Q: The target is Methyltransferase type 11 from Confluentibacter flavum.

Target sequence: MIEVFKANITKQKESREILEKLNQTFPKYKINFDLENCDNILRIENPSGEVHNDNVIQLINNVGFFIEPLTNEFPAAEKRIKL

Starting binder: MSRRAARRHDALKLLIALQHYSKRFVEKGQKAVSSAFLFDNLSLLKEAVREAGINDPRLRDAHRRVKAIAEGKASRREGLKALRAVRKAIRVVQ

Computed backbone of the complex, before any changes:
């Protein structure tokens, strides 16, 4: 299964260190982090089962960064109320 | 969860990522998107859609239009069309 996250990690050194920690903690996950344009999208694949989002989120929060699942941003774009 | 349902879930997540990148492209231009990440995401989407058994032209249209962004060949207006195509594909898969 595949999960996609948005994070506030903008520096390549920090992203590399976090990627290393994620790989050590979740050796079954295939983890891709977009570092080239400061977009901070993390894509995680588990070929053999589910991705446990809460565990990923907790690990990243524990080292001082914010992360959340990437959600559909446009379900009501024509009907969105901007307040 | 069945394999088809799992791959349908994967297709949805990959399309949500493409929506994010298409929106960034429209708002901030080519330098705001990673071509390498987009190409990899498009490859994963094609396989997830195939394994989910989805044969819908809206998925192929979204893939084609975002591929033009990844190749650096899309205008801003073509980026808007890609964003709309991705949103239609999300509704097919959701």
């Amino acid at each position: 299964m595949i999960e996609v996250f948005k994070a506030n990690i903008t520096k390549q050194k920090e992203s590399r260190e976090i990627l290393e920690k994620l790989n050590q903690t979740f050796p079954k996950y295939k983890i891709n982090f977009d570092l080239e344009n400061c977009d901070n999208i993390l894509r995680i694949e588990n070929p053999s089962g589910e991705v446990h989002n809460d565990n990923v989120i907790q690990l990243i929060n524990n080292v001082g960064f914010f992360i959340e699942p990437l959600t559909n941003e446009f379900p009501a774009a024509e009907k969105r109320i901007k307040l | 969860m069945s394999r088809r349902a799992a791959r349908r879930h994967d297709a949805l997540k990959l399309l949500i990522a493409l929506q994010h990148y298409s929106k960034r492209f429209v708002e901030k231009g080519q330098k705001a998107v990673s071509s390498a990440f987009l190409f990899d995401n498009l490859s994963l989407l094609k396989e997830a859609v195939r394994e989910a058994g989805i044969n819908d032209p809206r998925l192929r249209d979204a893939h084609r239009r975002v591929k033009a962004i990844a190749e650096g060949k899309a205008s801003r207006r073509e980026g808007l069309k890609a964003l709309r195509a991705v949103r239609k594909a999300i509704r097919v898969v959701q």

All structures and binding outcomes here are computed predictions, not measurements.

What does Ala6Gly do to the binder?

A: Predicted binding is about the same. Ala6, in the binder's first helix, only grazes target Met1, so glycine has little contact to give up. The starting design remains the parent.

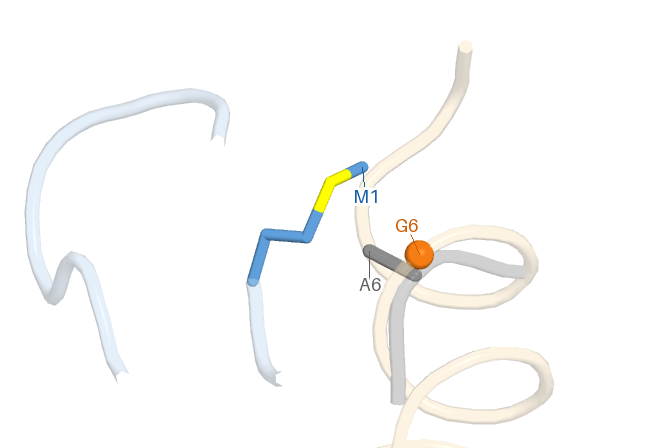
Ala6Gly beside target Met1, with the old side chain gray, the new one orange and target residues blue. Each close-up shows one of several predicted models, with close polar atoms joined by dashes; the text counts only contacts that most of the models share.

Q: What about Lys13Arg with Leu44Ile?

A: This candidate is predicted to bind more tightly and becomes the parent. Arg13 keeps the salt bridge to target Glu3 and adds contact with target Ile2, while Ile44, in the second helix, rests against target Arg43 as leucine did. Neither substitution can be credited alone.

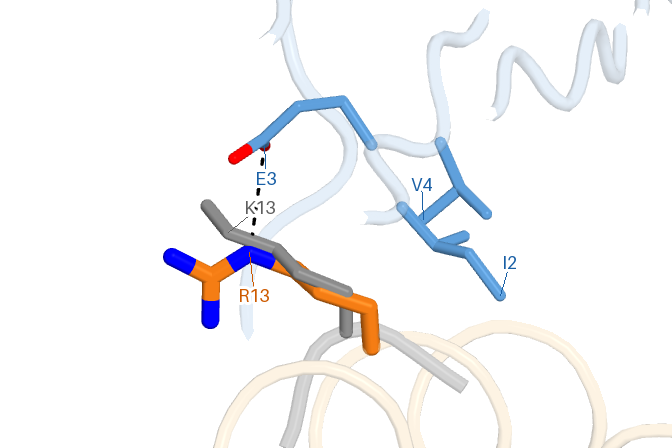
Lys13Arg with target Ile2, Glu3 and Val4.

Q: How does Phe37Gln fare?

A: Tighter binding is predicted, so Gln37 is carried forward. Phenylalanine covered target Asn32, Phe33, Asp34, Ile41 and Arg43, whereas glutamine meets only Asp34. A polar side chain may suit this largely polar patch, though the contacts alone do not explain the gain.

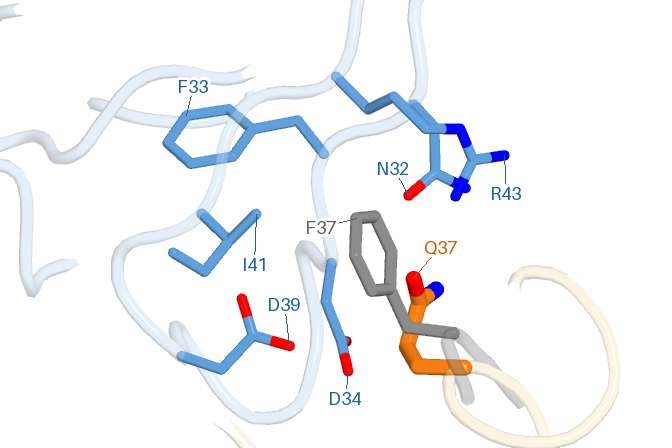
Phe37Gln with target Asn32, Phe33, Asp34, Ile41 and Arg43.

Q: And Ile16Pro with Arg24Gln?

A: The pair is predicted to bind more weakly and is dropped. Pro16 retains isoleucine's contacts with target loop residues Leu70, Thr71 and Asn72, but binder Gln19 loses its hydrogen bond to that asparagine. Gln24 gives up a marginal contact with target Asp39. Proline, lacking a backbone hydrogen-bond donor, may disturb the helix.

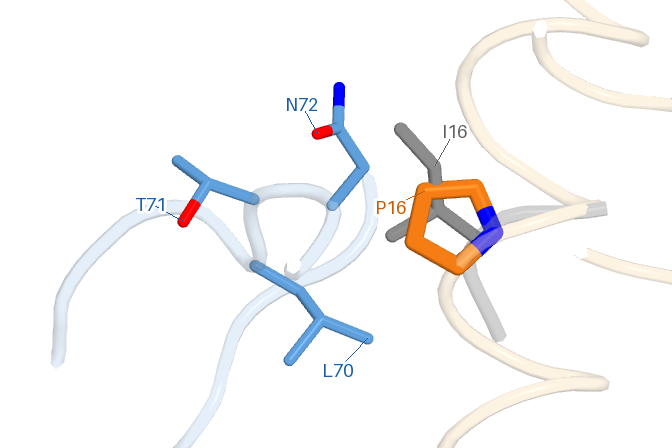
Ile16Pro with target Leu70, Thr71 and Asn72.

Q: What does Arg24Met do alone?

A: It leaves predicted binding essentially unchanged, and the parent stays. Arginine's faint contact with target Asp39 disappears, suggesting that this charge contributes little.

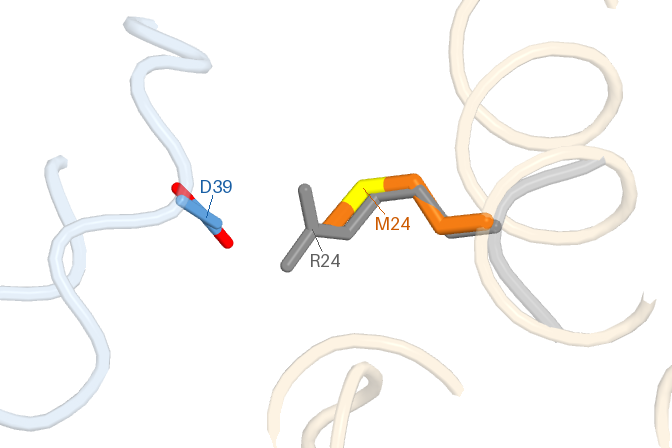
Arg24Met beside target Asp39.

Q: What happens with Arg13Lys and Val49Ala?

A: The candidate is predicted to bind about as tightly as the parent, which is retained. Lysine, like arginine, touches target Ile2 and pairs with target Glu3, so either positive side chain seems to serve. Binder position 49 makes no lasting target contact before or after.

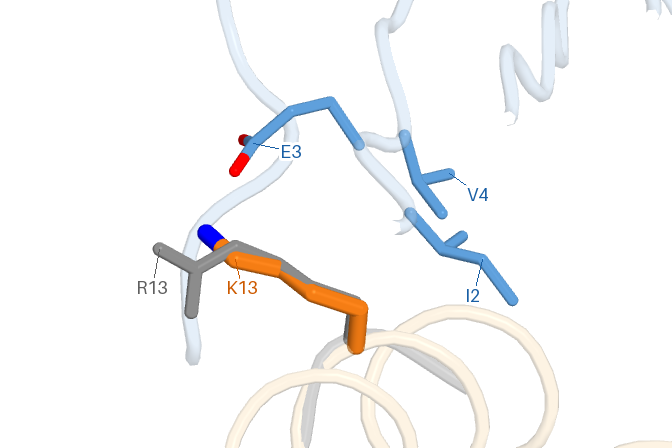
Arg13Lys with target Ile2, Glu3 and Val4.

Q: How about His9Asp with Asp10Tyr?

A: Far weaker binding is predicted, and neither is kept. In the parent, both residues touch target Met1 and hydrogen-bond to the backbone of target Ile2, and His9 also bonds to target Glu3. The candidate cannot be placed reliably on the target, so its contacts are unknown. Asp9 might repel that glutamate, and tyrosine might crowd the strand.

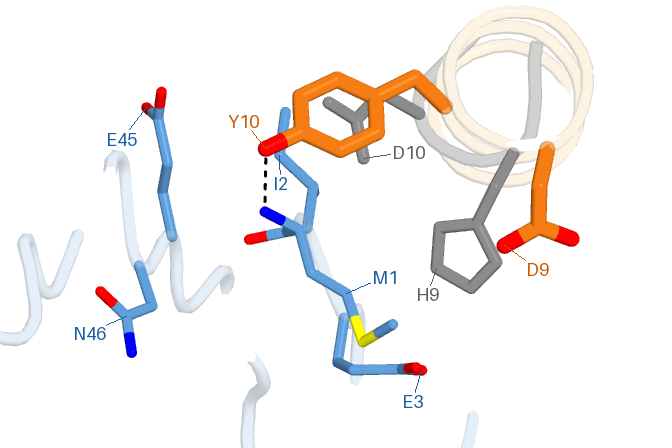
His9Asp and Asp10Tyr with target Met1, Ile2 and Glu3.

Q: What comes of Leu14Glu?

A: It is predicted to bind much more weakly, so leucine stays. Leu14 only brushes target Ile2 and Arg43; glutamate contacts the first and forms a salt bridge with the second, while binder Tyr21 loses its hydrogen bond to target Asp39. Partly burying a charge may cost more than the new bridge returns.

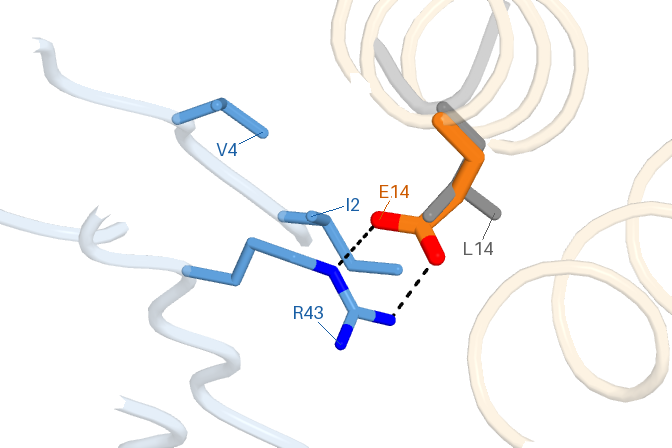
Leu14Glu with target Ile2, Val4 and Arg43.

Q: And Arg7Asn together with Arg13Trp?

A: Predicted binding is far weaker, and the parent stands. Trp13 spreads over target Ile2, Val4 and Leu70, but a hydrogen bond replaces the salt bridge to target Glu3. Asn7 loses a glancing contact with target Ile2. The missing charge pair is a plausible cause, though it is not isolated here.

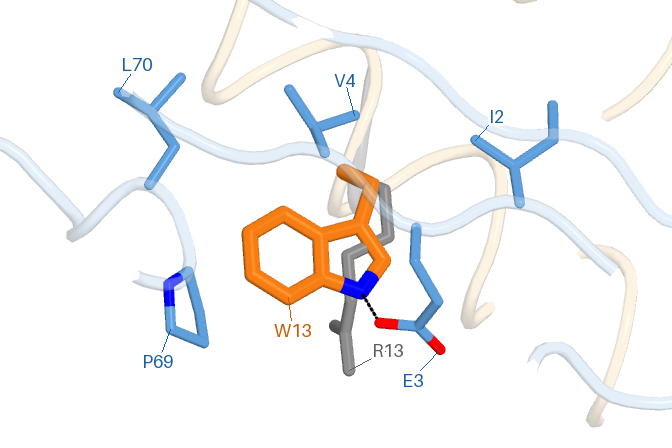
Arg13Trp with target Ile2, Glu3, Val4 and Leu70.

Q: What do Asp10Trp and Ile16Tyr do?

A: This candidate is predicted to bind far more weakly and is set aside. Trp10 still touches target Ile2 but loses aspartate's hydrogen bond to its backbone, along with contact to target Met1. Tyr16 meets the same target loop as isoleucine, although binder Gln19 no longer bonds to target Asn72. Either substitution could contribute.

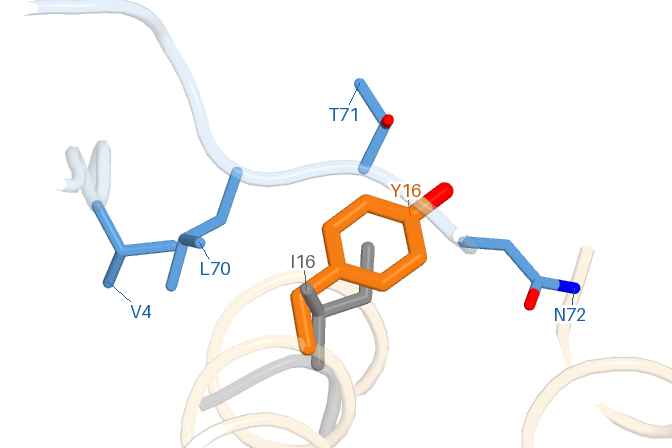
Ile16Tyr with target Leu70, Thr71 and Asn72.

Q: How does Arg7Lys compare?

A: No real change in binding is predicted, and the parent is kept. Lysine loses the light touch on target Ile2, as asparagine did, which points toward Arg13Trp as the costly part of that earlier pair.

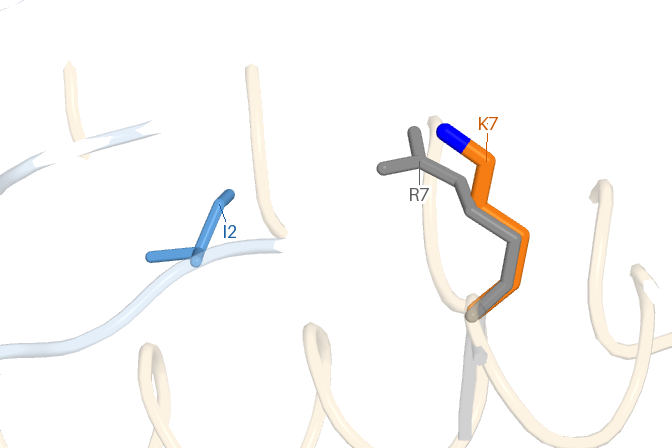
Arg7Lys beside target Ile2.

Q: What about Asp10Leu with Arg87Gln?

A: The prediction is much weaker binding, so both are discarded. Leu10 touches target Ile2, but its side chain cannot hydrogen-bond to the backbone, and binder His9 also loses its bonds to target Ile2 and Glu3. Gln87, in the fourth helix, gains contact with target Phe74, which apparently cannot offset the broken polar network.

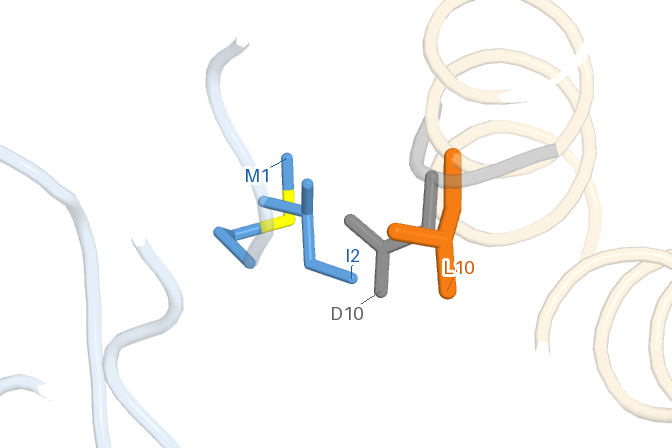
Asp10Leu with target Met1 and Ile2.

Q: And Arg13Tyr with Ile16Val?

A: The candidate is predicted to bind far more weakly and is not kept. Tyr13 loses target Ile2 and the Glu3 salt bridge, merely skimming target Val4 and Leu70. The shorter Val16 holds target Leu70 and Thr71 but misses Asn72. Both losses may matter.

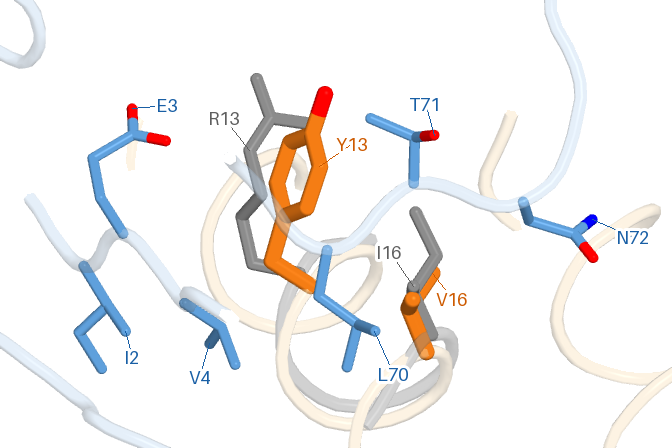
Arg13Tyr and Ile16Val with target Glu3, Val4, Leu70, Thr71 and Asn72.

Q: What follows from Gln37Asn with Asp40Tyr?

A: Much weaker binding is expected, leaving the parent in place. Asn37 hardly reaches target Asp34, which glutamate contacted, and Tyr40 lies against target Arg43 without aspartate's salt bridge. Binder Tyr21 also loses its hydrogen bond to target Asp39. These polar losses may together explain the drop.

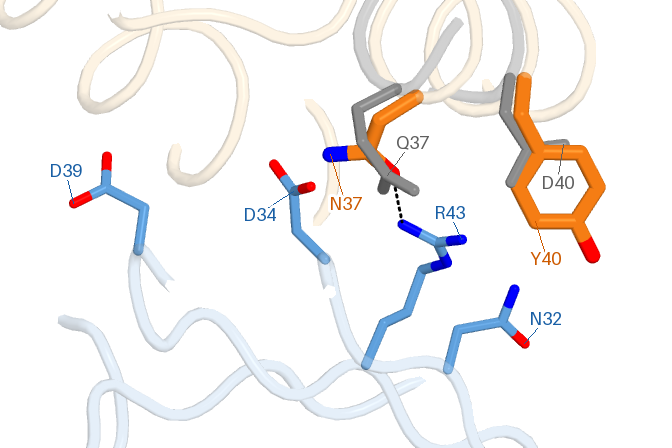
Gln37Asn and Asp40Tyr with target Asp34, Asp39 and Arg43.

Q: What does Ile16Phe do?

A: Predicted binding stays level, so isoleucine remains. Phenylalanine likewise covers target Leu70, Thr71 and Asn72, though the bond from binder Gln19 to that asparagine is lost. A ring therefore seems tolerated, making Asp10Trp the likelier problem when it accompanied Ile16Tyr.

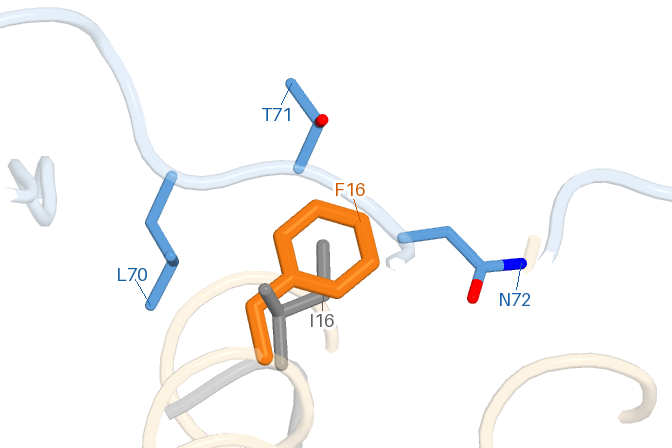
Ile16Phe with target Leu70, Thr71 and Asn72.

Q: How about Ala17Leu with His20Tyr?

A: This candidate is predicted to bind more tightly and becomes the parent. Ala17 scarcely reached target Val4 and Leu70; leucine nestles against both and against target Ile41. Tyr20 keeps histidine's contacts with target Ile41 and Leu70, adding target Lys6 and a hydrogen bond to the backbone of target Asp39. Fuller coverage of this hydrophobic patch probably helps, though each substitution's share is unknown.

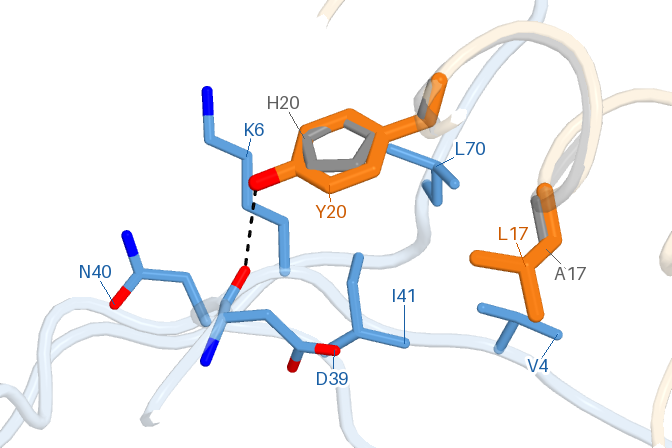
Ala17Leu and His20Tyr with target Val4, Lys6, Asp39, Ile41 and Leu70.

Q: And Asn41Asp with Pro57Ala?

A: The pair is predicted to bind far more weakly and is rejected. Asp41 turns asparagine's hydrogen bond with target Arg43 into a salt bridge, while binder Gln37 loses contact with target Asp34. Binder position 57, in the third helix, has no stable target contact either way. The contacts give no clear explanation; extra charge beside binder Asp40 or an altered fold could be responsible.

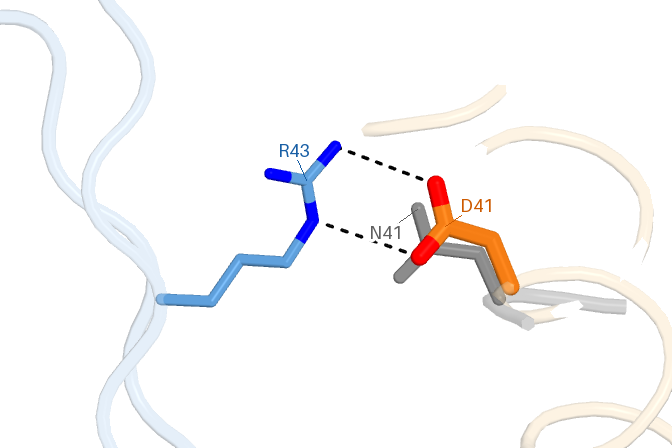
Asn41Asp beside target Arg43.

Q: Which design is best overall?

A: The one carrying Lys13Arg, Ala17Leu, His20Tyr, Phe37Gln and Leu44Ile. It is predicted to bind far more tightly than the start, with a confidently modelled interface.

Its sequence: MSRRAARRHDALRLLILLQYYSKRFVEKGQKAVSSAQLFDNLSILKEAVREAGINDPRLRDAHRRVKAIAEGKASRREGLKALRAVRKAIRVVQ

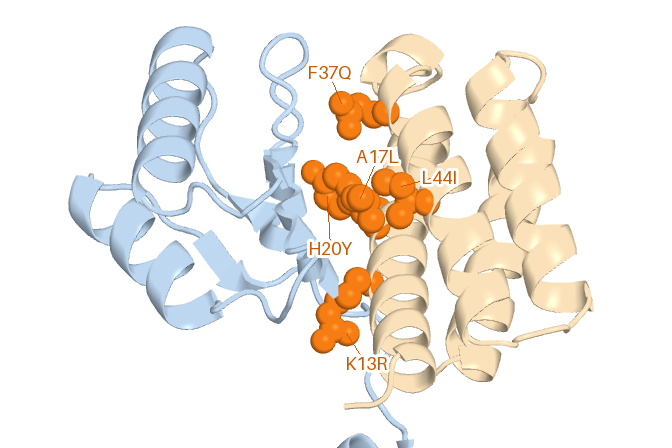
The final complex, with the target pale blue, the binder pale orange and side chains that differ from the start as orange spheres.

Q: What does this target want from a binder?

A: The predictions favor a first helix that combines polar anchors with hydrophobic packing. Binder His9 and Asp10 hydrogen-bond to the target's first strand, and arginine or lysine at 13 pairs with target Glu3. Isoleucine or phenylalanine at 16 covers the target loop from Leu70 to Asn72. Binder Leu17 and Tyr20 together cover target Val4, Ile41 and Leu70, while binder Tyr21 bonds to target Asp39. On the second helix, they favor Gln37 over phenylalanine near target Asp34, with an acidic Asp40 and a neutral Asn41 facing target Arg43.

They disfavor glutamate at binder position 14. On the less certain evidence of paired substitutions, they also disfavor aspartate at 9 or 41, large hydrophobic residues at 10, aromatics at 13, proline at 16 and tyrosine at 40. An added salt bridge or broader contact does not by itself bring tighter predicted binding, especially when existing polar bonds are lost.